# Design review: a nanobody against cell wall hydrolase

Target, cell wall hydrolase: MLDQALLCLATTIYMESAHEPREAQIAVGYVLMRRAEFEHKNVCNEMKRPAQFSWYGLVKPPSVIRQEYKNIAYRVLHRLEVDYSYGATHFHDTTIKKPRSWIGLQPVVKWSNLIFYKQGGSKYARNP

Starting nanobody (numbered sequentially, not by an antibody scheme): QVKLEESGGGSVQAGGSLRLSCAASGHISSISVMGWFRQVPGKEREGVARIMINADATWYADSVRDRFTISQDNAKNTVYLQMNSLKLEDTAIYYCTLESLKGMDSNTTSQVWGQGTQVTVSS

Here is the predicted structure of the unmutated complex.
Amino acid sequence: MLDQALLCLATTIYMESAHEPREAQIAVGYVLMRRAEFEHKNVCNEMKRPAQFSWYGLVKPPSVIRQEYKNIAYRVLHRLEVDYSYGATHFHDTTIKKPRSWIGLQPVVKWSNLIFYKQGGSKYARNP
Amino acid sequence: QVKLEESGGGSVQAGGSLRLSCAASGHISSISVMGWFRQVPGKEREGVARIMINADATWYADSVRDRFTISQDNAKNTVYLQMNSLKLEDTAIYYCTLESLKGMDSNTTSQVWGQGTQVTVSS
């Protein structure tokens, strides 16, 4: 029986974090799951939201996703991995600057070429 | 500073083939898309083919599907456009592009353009 949420999650992990270390791949998966509110029925719709993932609509992902990415997706989907995004809701590649629309988001962790962000707690905010 | 160096253009009879190359120099993002646009004089540039660097993901315009193939050599940061079964309508200036994908929730991409190479198809 085909699990569409698993395929969408695996596709996103592959497209956003191929050639990144495993922690980054797991972290990307948790960001998507968090935006889907950890509801499997929401995962594919979140992947397809306009402007959310830059590759979507620009290139067509492979029709067959390698098993290693499906394995990571399975473990993230079922919360069997440490959340290496540490609660992040956003990430970008280190070659770009934090988007202005992300005012209020604080960096949480960097894994190789990806920087992860979440809404900052007010008790840790400081003047620049 | 990423620079794009194109090669492989020229003239060919209809039904023939050409292979374009585009090499990127400098540091490129791990989430980059390279590809080709083309422009016929007097018309807007149109996308031809794209490939995501370090991923098996492509896109083709309907007008070139099954005739053109985009491929990459990851070690050289180079993409190739194999153009087969060329038609008169394929005559254009072909521009290599590189798009550095932005983070989540952004519609903007950063584009780098090559100098363009002429492809001329004659009957």

All structures and effects on binding described here are computed predictions, not laboratory measurements.

## 1. Candidate G103P

Once G103P is introduced, the nanobody is predicted to bind far more tightly, and this candidate becomes the baseline. The CDR3 glycine only grazes target S54 and F91, whereas proline nestles against target H92, I96, P99 and W102. Nearby, binder D105 trades a backbone hydrogen bond to target Q52 for a side-chain one and gains a bond to target S101. The ring probably fills a nonpolar recess while stiffening the loop.

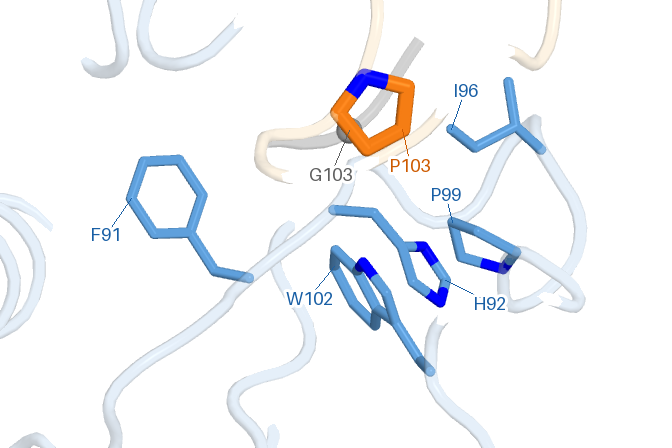
G103P beside target F91, H92, I96, P99 and W102, with the old residue gray, the new orange and the target blue. Only one of the repeated predictions is pictured each time, with dashes for its possible hydrogen bonds; the text follows the consensus of the predictions, so the two can differ.

## 2. Candidate N54Y, L101F

After N54Y and L101F, the modelled interface is far less stable, so the baseline stands. CDR2 position 54 keeps its contacts with target H19. In CDR3, leucine rests against target W55, but phenylalanine loses that contact and only skims the surface. A poorly fitting ring is the likelier cause, though the replacements are not separated.

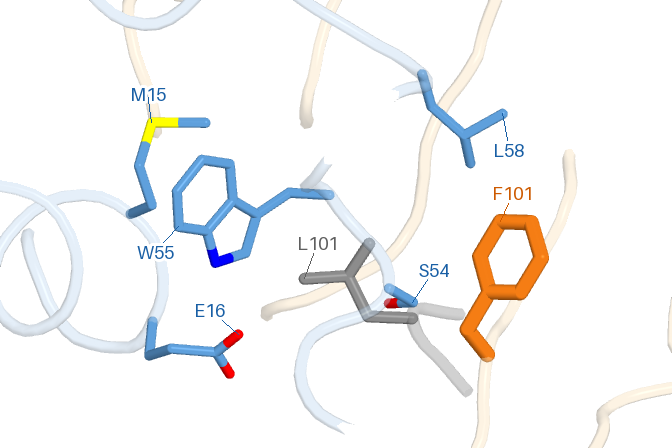
L101F beside target M15, E16, S54, W55 and L58.

## 3. Candidate S30R, I31R

Together, S30R and I31R boost predicted affinity, and both CDR1 replacements join the baseline. Position 30 remains marginal in this model. Binder I31 lies against target E16 and D93, while R31 forms a salt bridge with E16 and hydrogen-bonds to its backbone. Positive charge plausibly suits this acidic patch, but neither arginine can be credited alone.

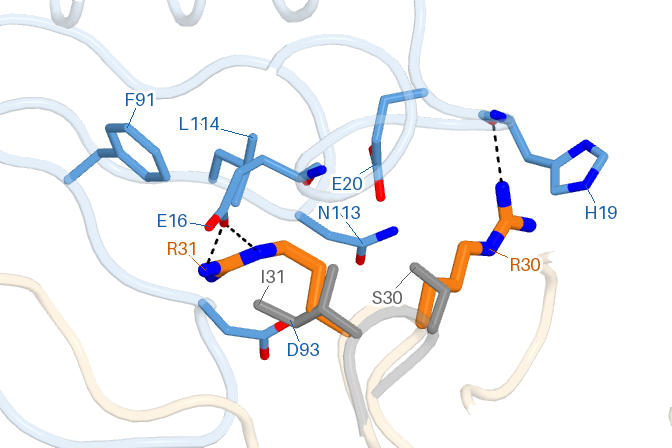
S30R and I31R near target E16, H19, E20, D93 and N113.

## 4. Candidate Q111E

Judged against the baseline, the Q111E candidate's predicted hold is neither firmer nor looser, and it is not retained. Neither side chain at this CDR3 position makes steady target contact, so the added charge presumably has little to act on.

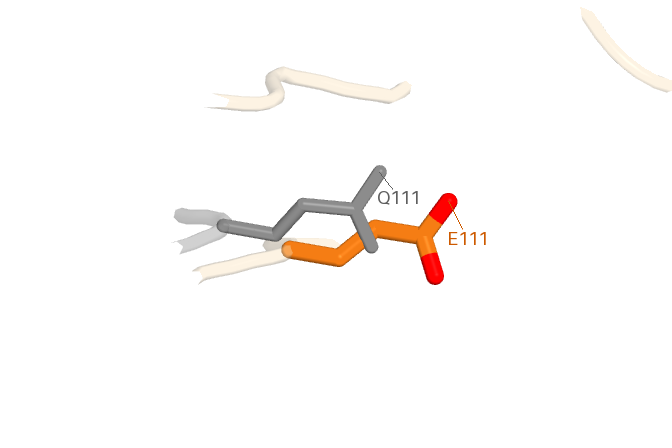
Q111E, with no target residue close enough to draw.

## 5. Candidate M52I

The M52I candidate is predicted to engage the target less strongly than the baseline and is dropped. The CDR2 methionine lies against target M15 and V59; isoleucine keeps V59 but exchanges M15 for W55. Binder V33, N54 and D56 also lose contacts. A shorter, branched side chain may unsettle the surrounding fit.

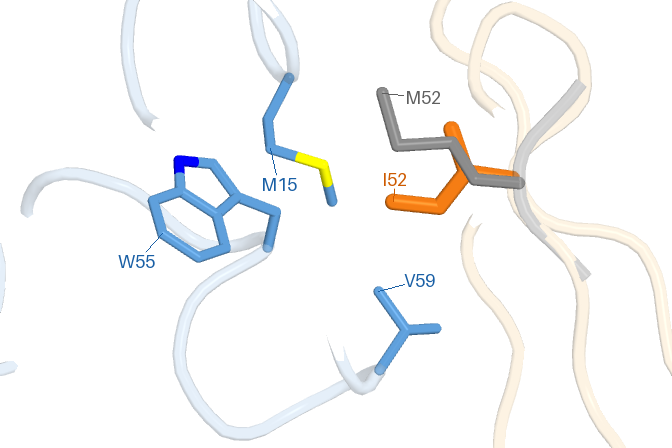
M52I beside target M15, W55 and V59.

## 6. Candidate W59Y

Under W59Y, predicted affinity hardly moves, and the baseline keeps tryptophan. Either aromatic ring at this CDR2 position merely brushes target L58 and V59, which suggests that little depends on the choice between them.

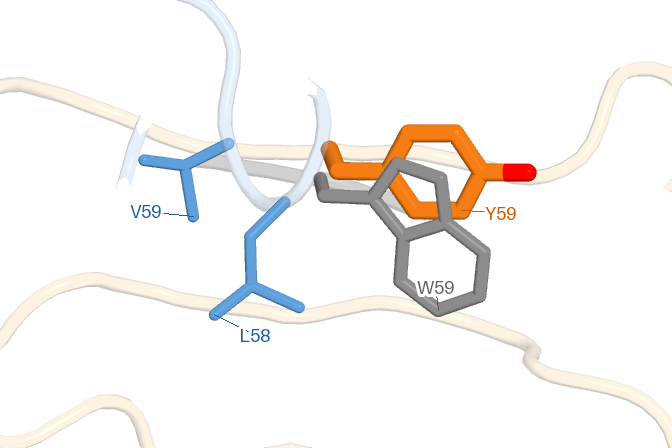
W59Y beside target L58 and V59.

## 7. Candidate T58D, D105S

With T58D and D105S introduced, predicted binding weakens, and neither is kept. CDR2 position 58 preserves its backbone hydrogen bond to target K60. In CDR3, serine retains bonds to target A51, Q52 and S101, but loses aspartate's salt bridge to target R35 and its bonds to H90 and W102. The missing charge is a plausible cause, although T58D may contribute.

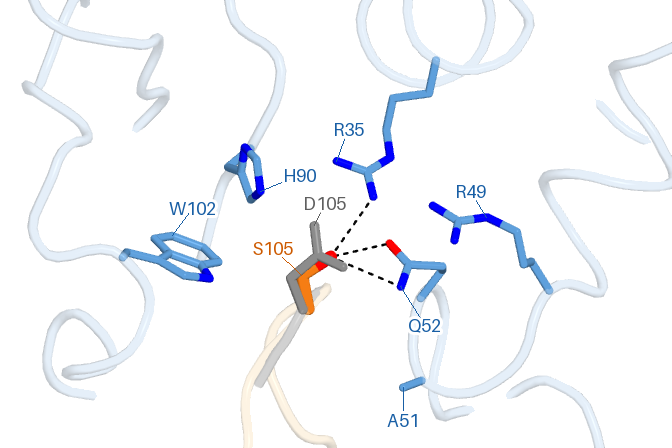
D105S among target R35, A51, Q52, H90 and W102.

## 8. Candidate S29P

The modelled interface after S29P is more stable, making this the new baseline. Both residues at this CDR1 position only graze the target around T95. However, binder H27 and R31 gain hydrogen bonds to the backbones of target T95 and M15, respectively. Proline may help indirectly by setting the loop's shape.

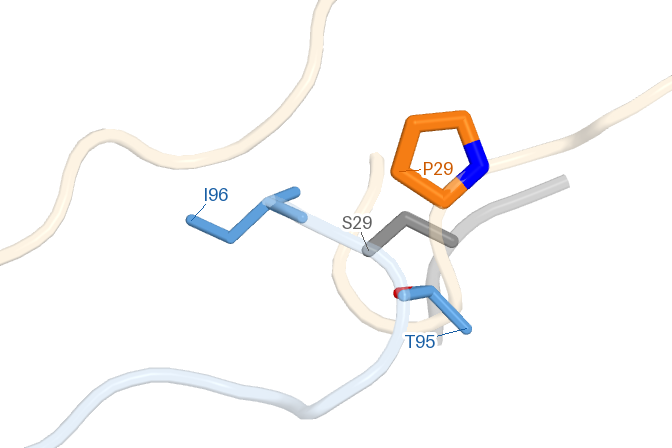
S29P near target T95 and I96, with the old binder overlaid on the new pose.

## 9. Candidate K102G

The K102G replacement compromises predicted affinity and is discarded. This CDR3 position keeps its backbone hydrogen bond to target S54, so its own contacts do not explain the result. Binder H27 and R30 lose hydrogen bonds around target T94 and T95, despite gains elsewhere. Glycine's flexibility may let the loops shift.

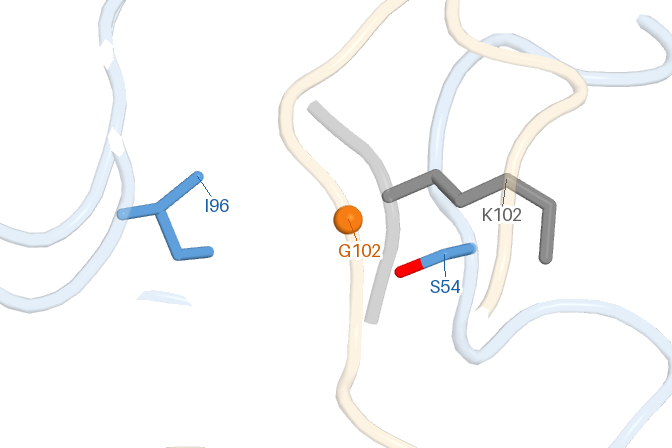
K102G beside target S54 and I96.

## 10. Candidate A55H, N107G

With A55H and N107G, the predicted hold is about as firm as the baseline's, and neither is adopted. In CDR2, histidine extends alanine's contact with target Y14 to M15, while CDR3 position 107 has no steady contact either way. Binder R31, D56 and D105 lose hydrogen bonds, possibly offsetting the added packing.

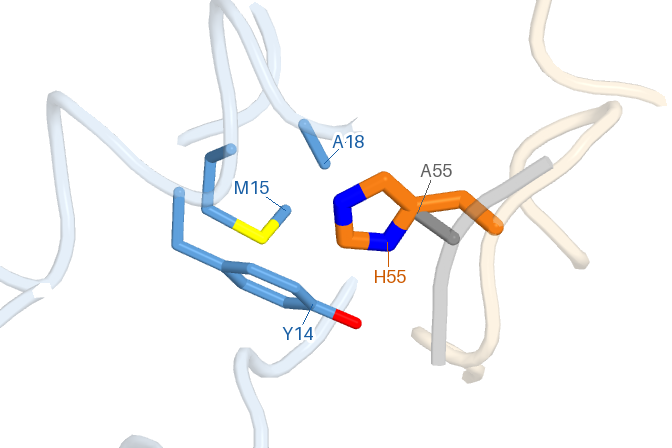
A55H beside target Y14, M15 and A18.

## 11. Candidate L101T

The L101T candidate is predicted to engage the target far less strongly, so leucine stays. Leucine sits against target S54 and W55, whereas threonine scarcely reaches target S54, D93 and I96. Binder H27 and R30 lose contacts too. Threonine is probably too short and polar to reproduce leucine's fit against the tryptophan.

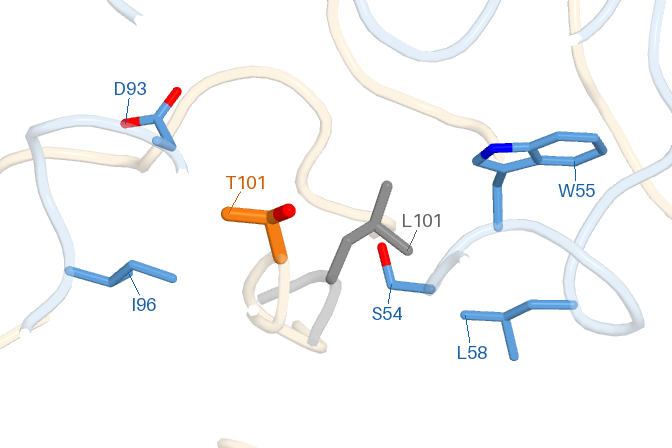
L101T among target S54, W55, L58, D93 and I96.

## 12. Candidate N54Q, L101Y

Under N54Q and L101Y, computed affinity falls, leaving the baseline unchanged. Binder position 54 loses its faint contact with target H19. Tyrosine gives up target S54 and W55 to lie against D93 and I96, hydrogen-bonding to the D93 backbone. Binder R31 also loses its salt bridge to target E16. The new contacts apparently fail to compensate, though neither replacement is isolated.

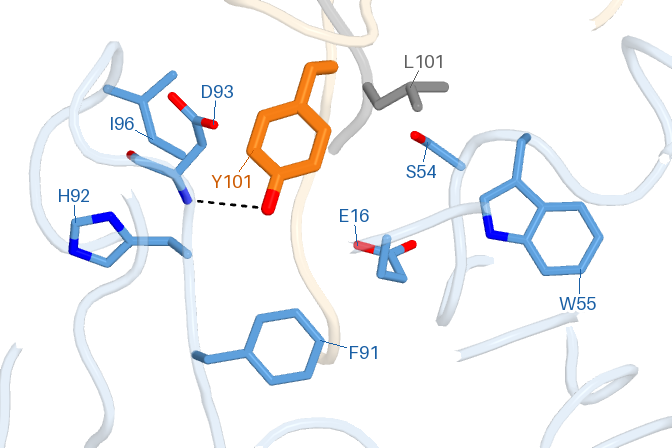
L101Y among target E16, S54, W55, D93 and I96.

## 13. Candidate R50S

Once R50S is introduced, predicted binding becomes far weaker, and arginine is retained. Both CDR2 residues hydrogen-bond to the backbone of target L58, but only arginine also packs against that leucine. Its long side chain therefore seems important, although this contact alone hardly explains so large a loss.

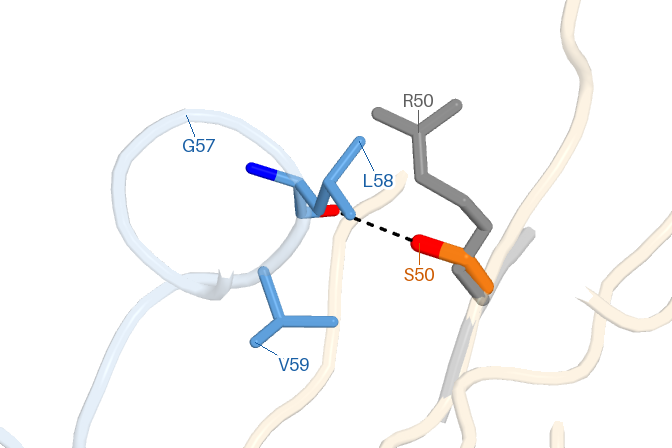
R50S beside target G57, L58 and V59.

## 14. Candidate N54G, D105G

After N54G and D105G, the interface is predicted to be less stable, and the pair is set aside. Binder G54 gains a backbone hydrogen bond to target H19. Binder G105 keeps only the backbone bond to target A51, losing target R35, Q52, H90 and S101. As with serine, losing aspartate's carboxylate is the likely cost, again without a separate test.

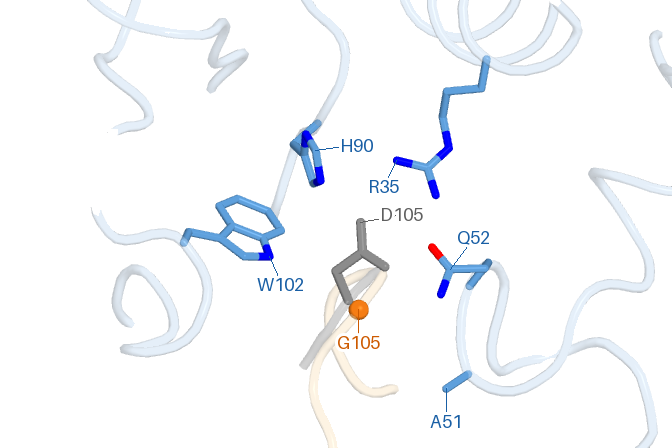
D105G among target R35, A51, Q52, H90 and W102.

## 15. Candidate V33A, W59I

Combining V33A and W59I reduces predicted affinity, so neither is carried forward. In CDR1, valine contacts target L58 and V59, while alanine reaches only L58. Binder I59 settles against target V59, which tryptophan only brushed, but binder R31 loses its salt bridge to target E16. Either replacement could be disturbing the fit on this hydrophobic patch.

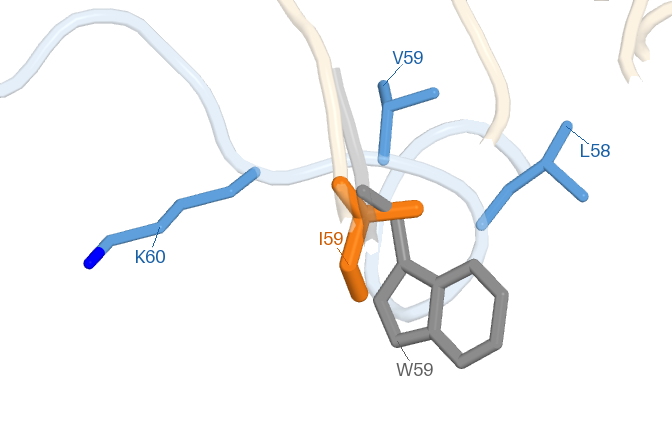
W59I beside target L58, V59 and K60.

## 16. Candidate R30A, L101Q

Against the baseline, the candidate with R30A and L101Q has a looser predicted hold and is dropped. In the current baseline, binder R30 forms a salt bridge with target D93 and hydrogen bonds with T94, T95 and N113; alanine loses these. Binder Q101 bonds to target E16 but leaves S54 and W55. Both losses may matter.

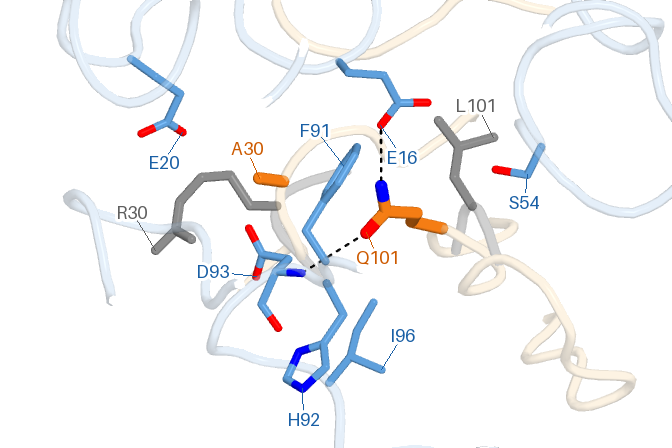
R30A and L101Q near target E16, E20, S54, D93 and I96.

## 17. Candidate A55H

With A55H alone, the binder is expected to engage about as strongly as the baseline, which keeps alanine. Histidine adds contact with target M15 and a hydrogen bond to the target Y14 backbone. Binder D56 now bonds to Y14 through its side chain instead of its backbone. The extra contacts bring no evident net benefit.

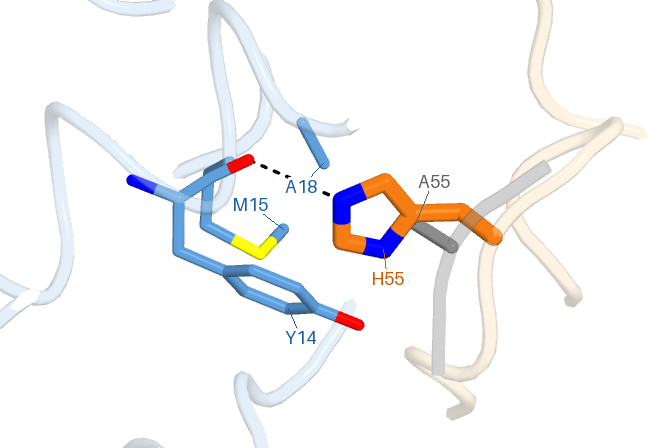
A55H next to target Y14, M15 and A18.

## 18. Candidate H27S, M104Y

Under H27S and M104Y, predicted affinity declines, and the baseline stands. In CDR1, serine loses histidine's hydrogen bond to target T95. In CDR3, tyrosine lacks methionine's packing against target F53, F91 and W102, and binder D105 loses its salt bridge to target R35. Flexible methionine may fit this aromatic pocket better, though either replacement could be responsible.

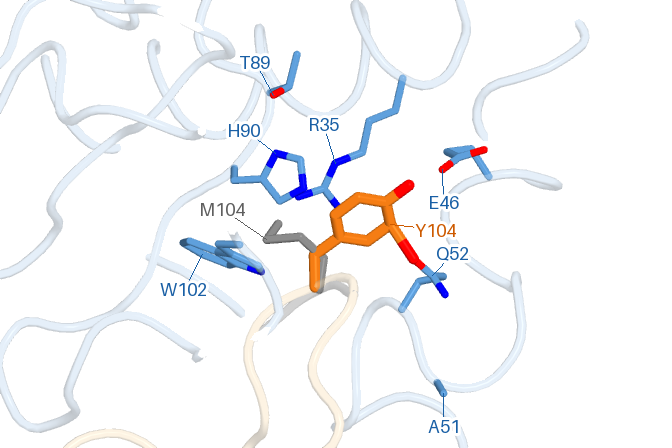
M104Y among target R35, Q52, T89, H90 and W102.

## The resulting design

The best design overall is candidate 8, which carries S29P, S30R, I31R and G103P. It is predicted to bind far better than the starting nanobody, with a confidently modelled interface.

Final sequence: QVKLEESGGGSVQAGGSLRLSCAASGHIPRRSVMGWFRQVPGKEREGVARIMINADATWYADSVRDRFTISQDNAKNTVYLQMNSLKLEDTAIYYCTLESLKPMDSNTTSQVWGQGTQVTVSS

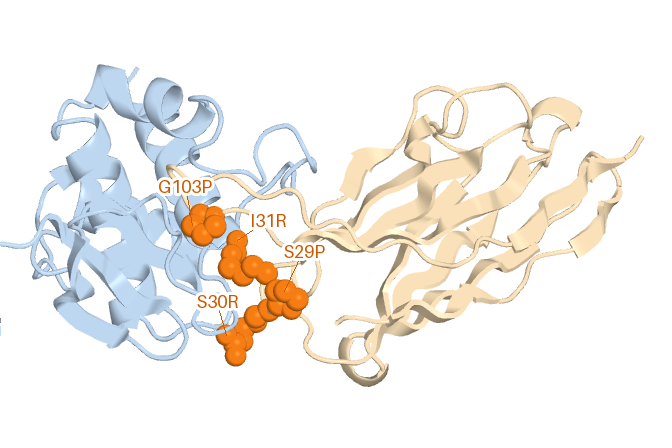
The final complex, with the target pale blue, the binder pale orange and side chains that differ from the start as orange spheres.

## What this target wants from a binder

In CDR3, the predictions favor proline at 103 against target H92, I96, P99 and W102, and leucine at 101 against target W55. Paired replacements also suggest keeping flexible, nonpolar M104 in the aromatic pocket and acidic D105 opposite target R35.

In CDR1, they favor proline at 29 and arginines at 30 and 31, facing target D93 and E16. In CDR2, long side chains at R50 and M52 suit the target's M15, L58 and V59 patch, probably helped by binder V33.

The predictions argue against shortening R50, branching M52 or placing glycine at 102. Every candidate with an aromatic or polar replacement for L101 fares worse, though only threonine is tested alone. Binder positions 55, 59, 107 and 111 tolerate histidine, tyrosine, glycine and glutamate, respectively, without predicted gain.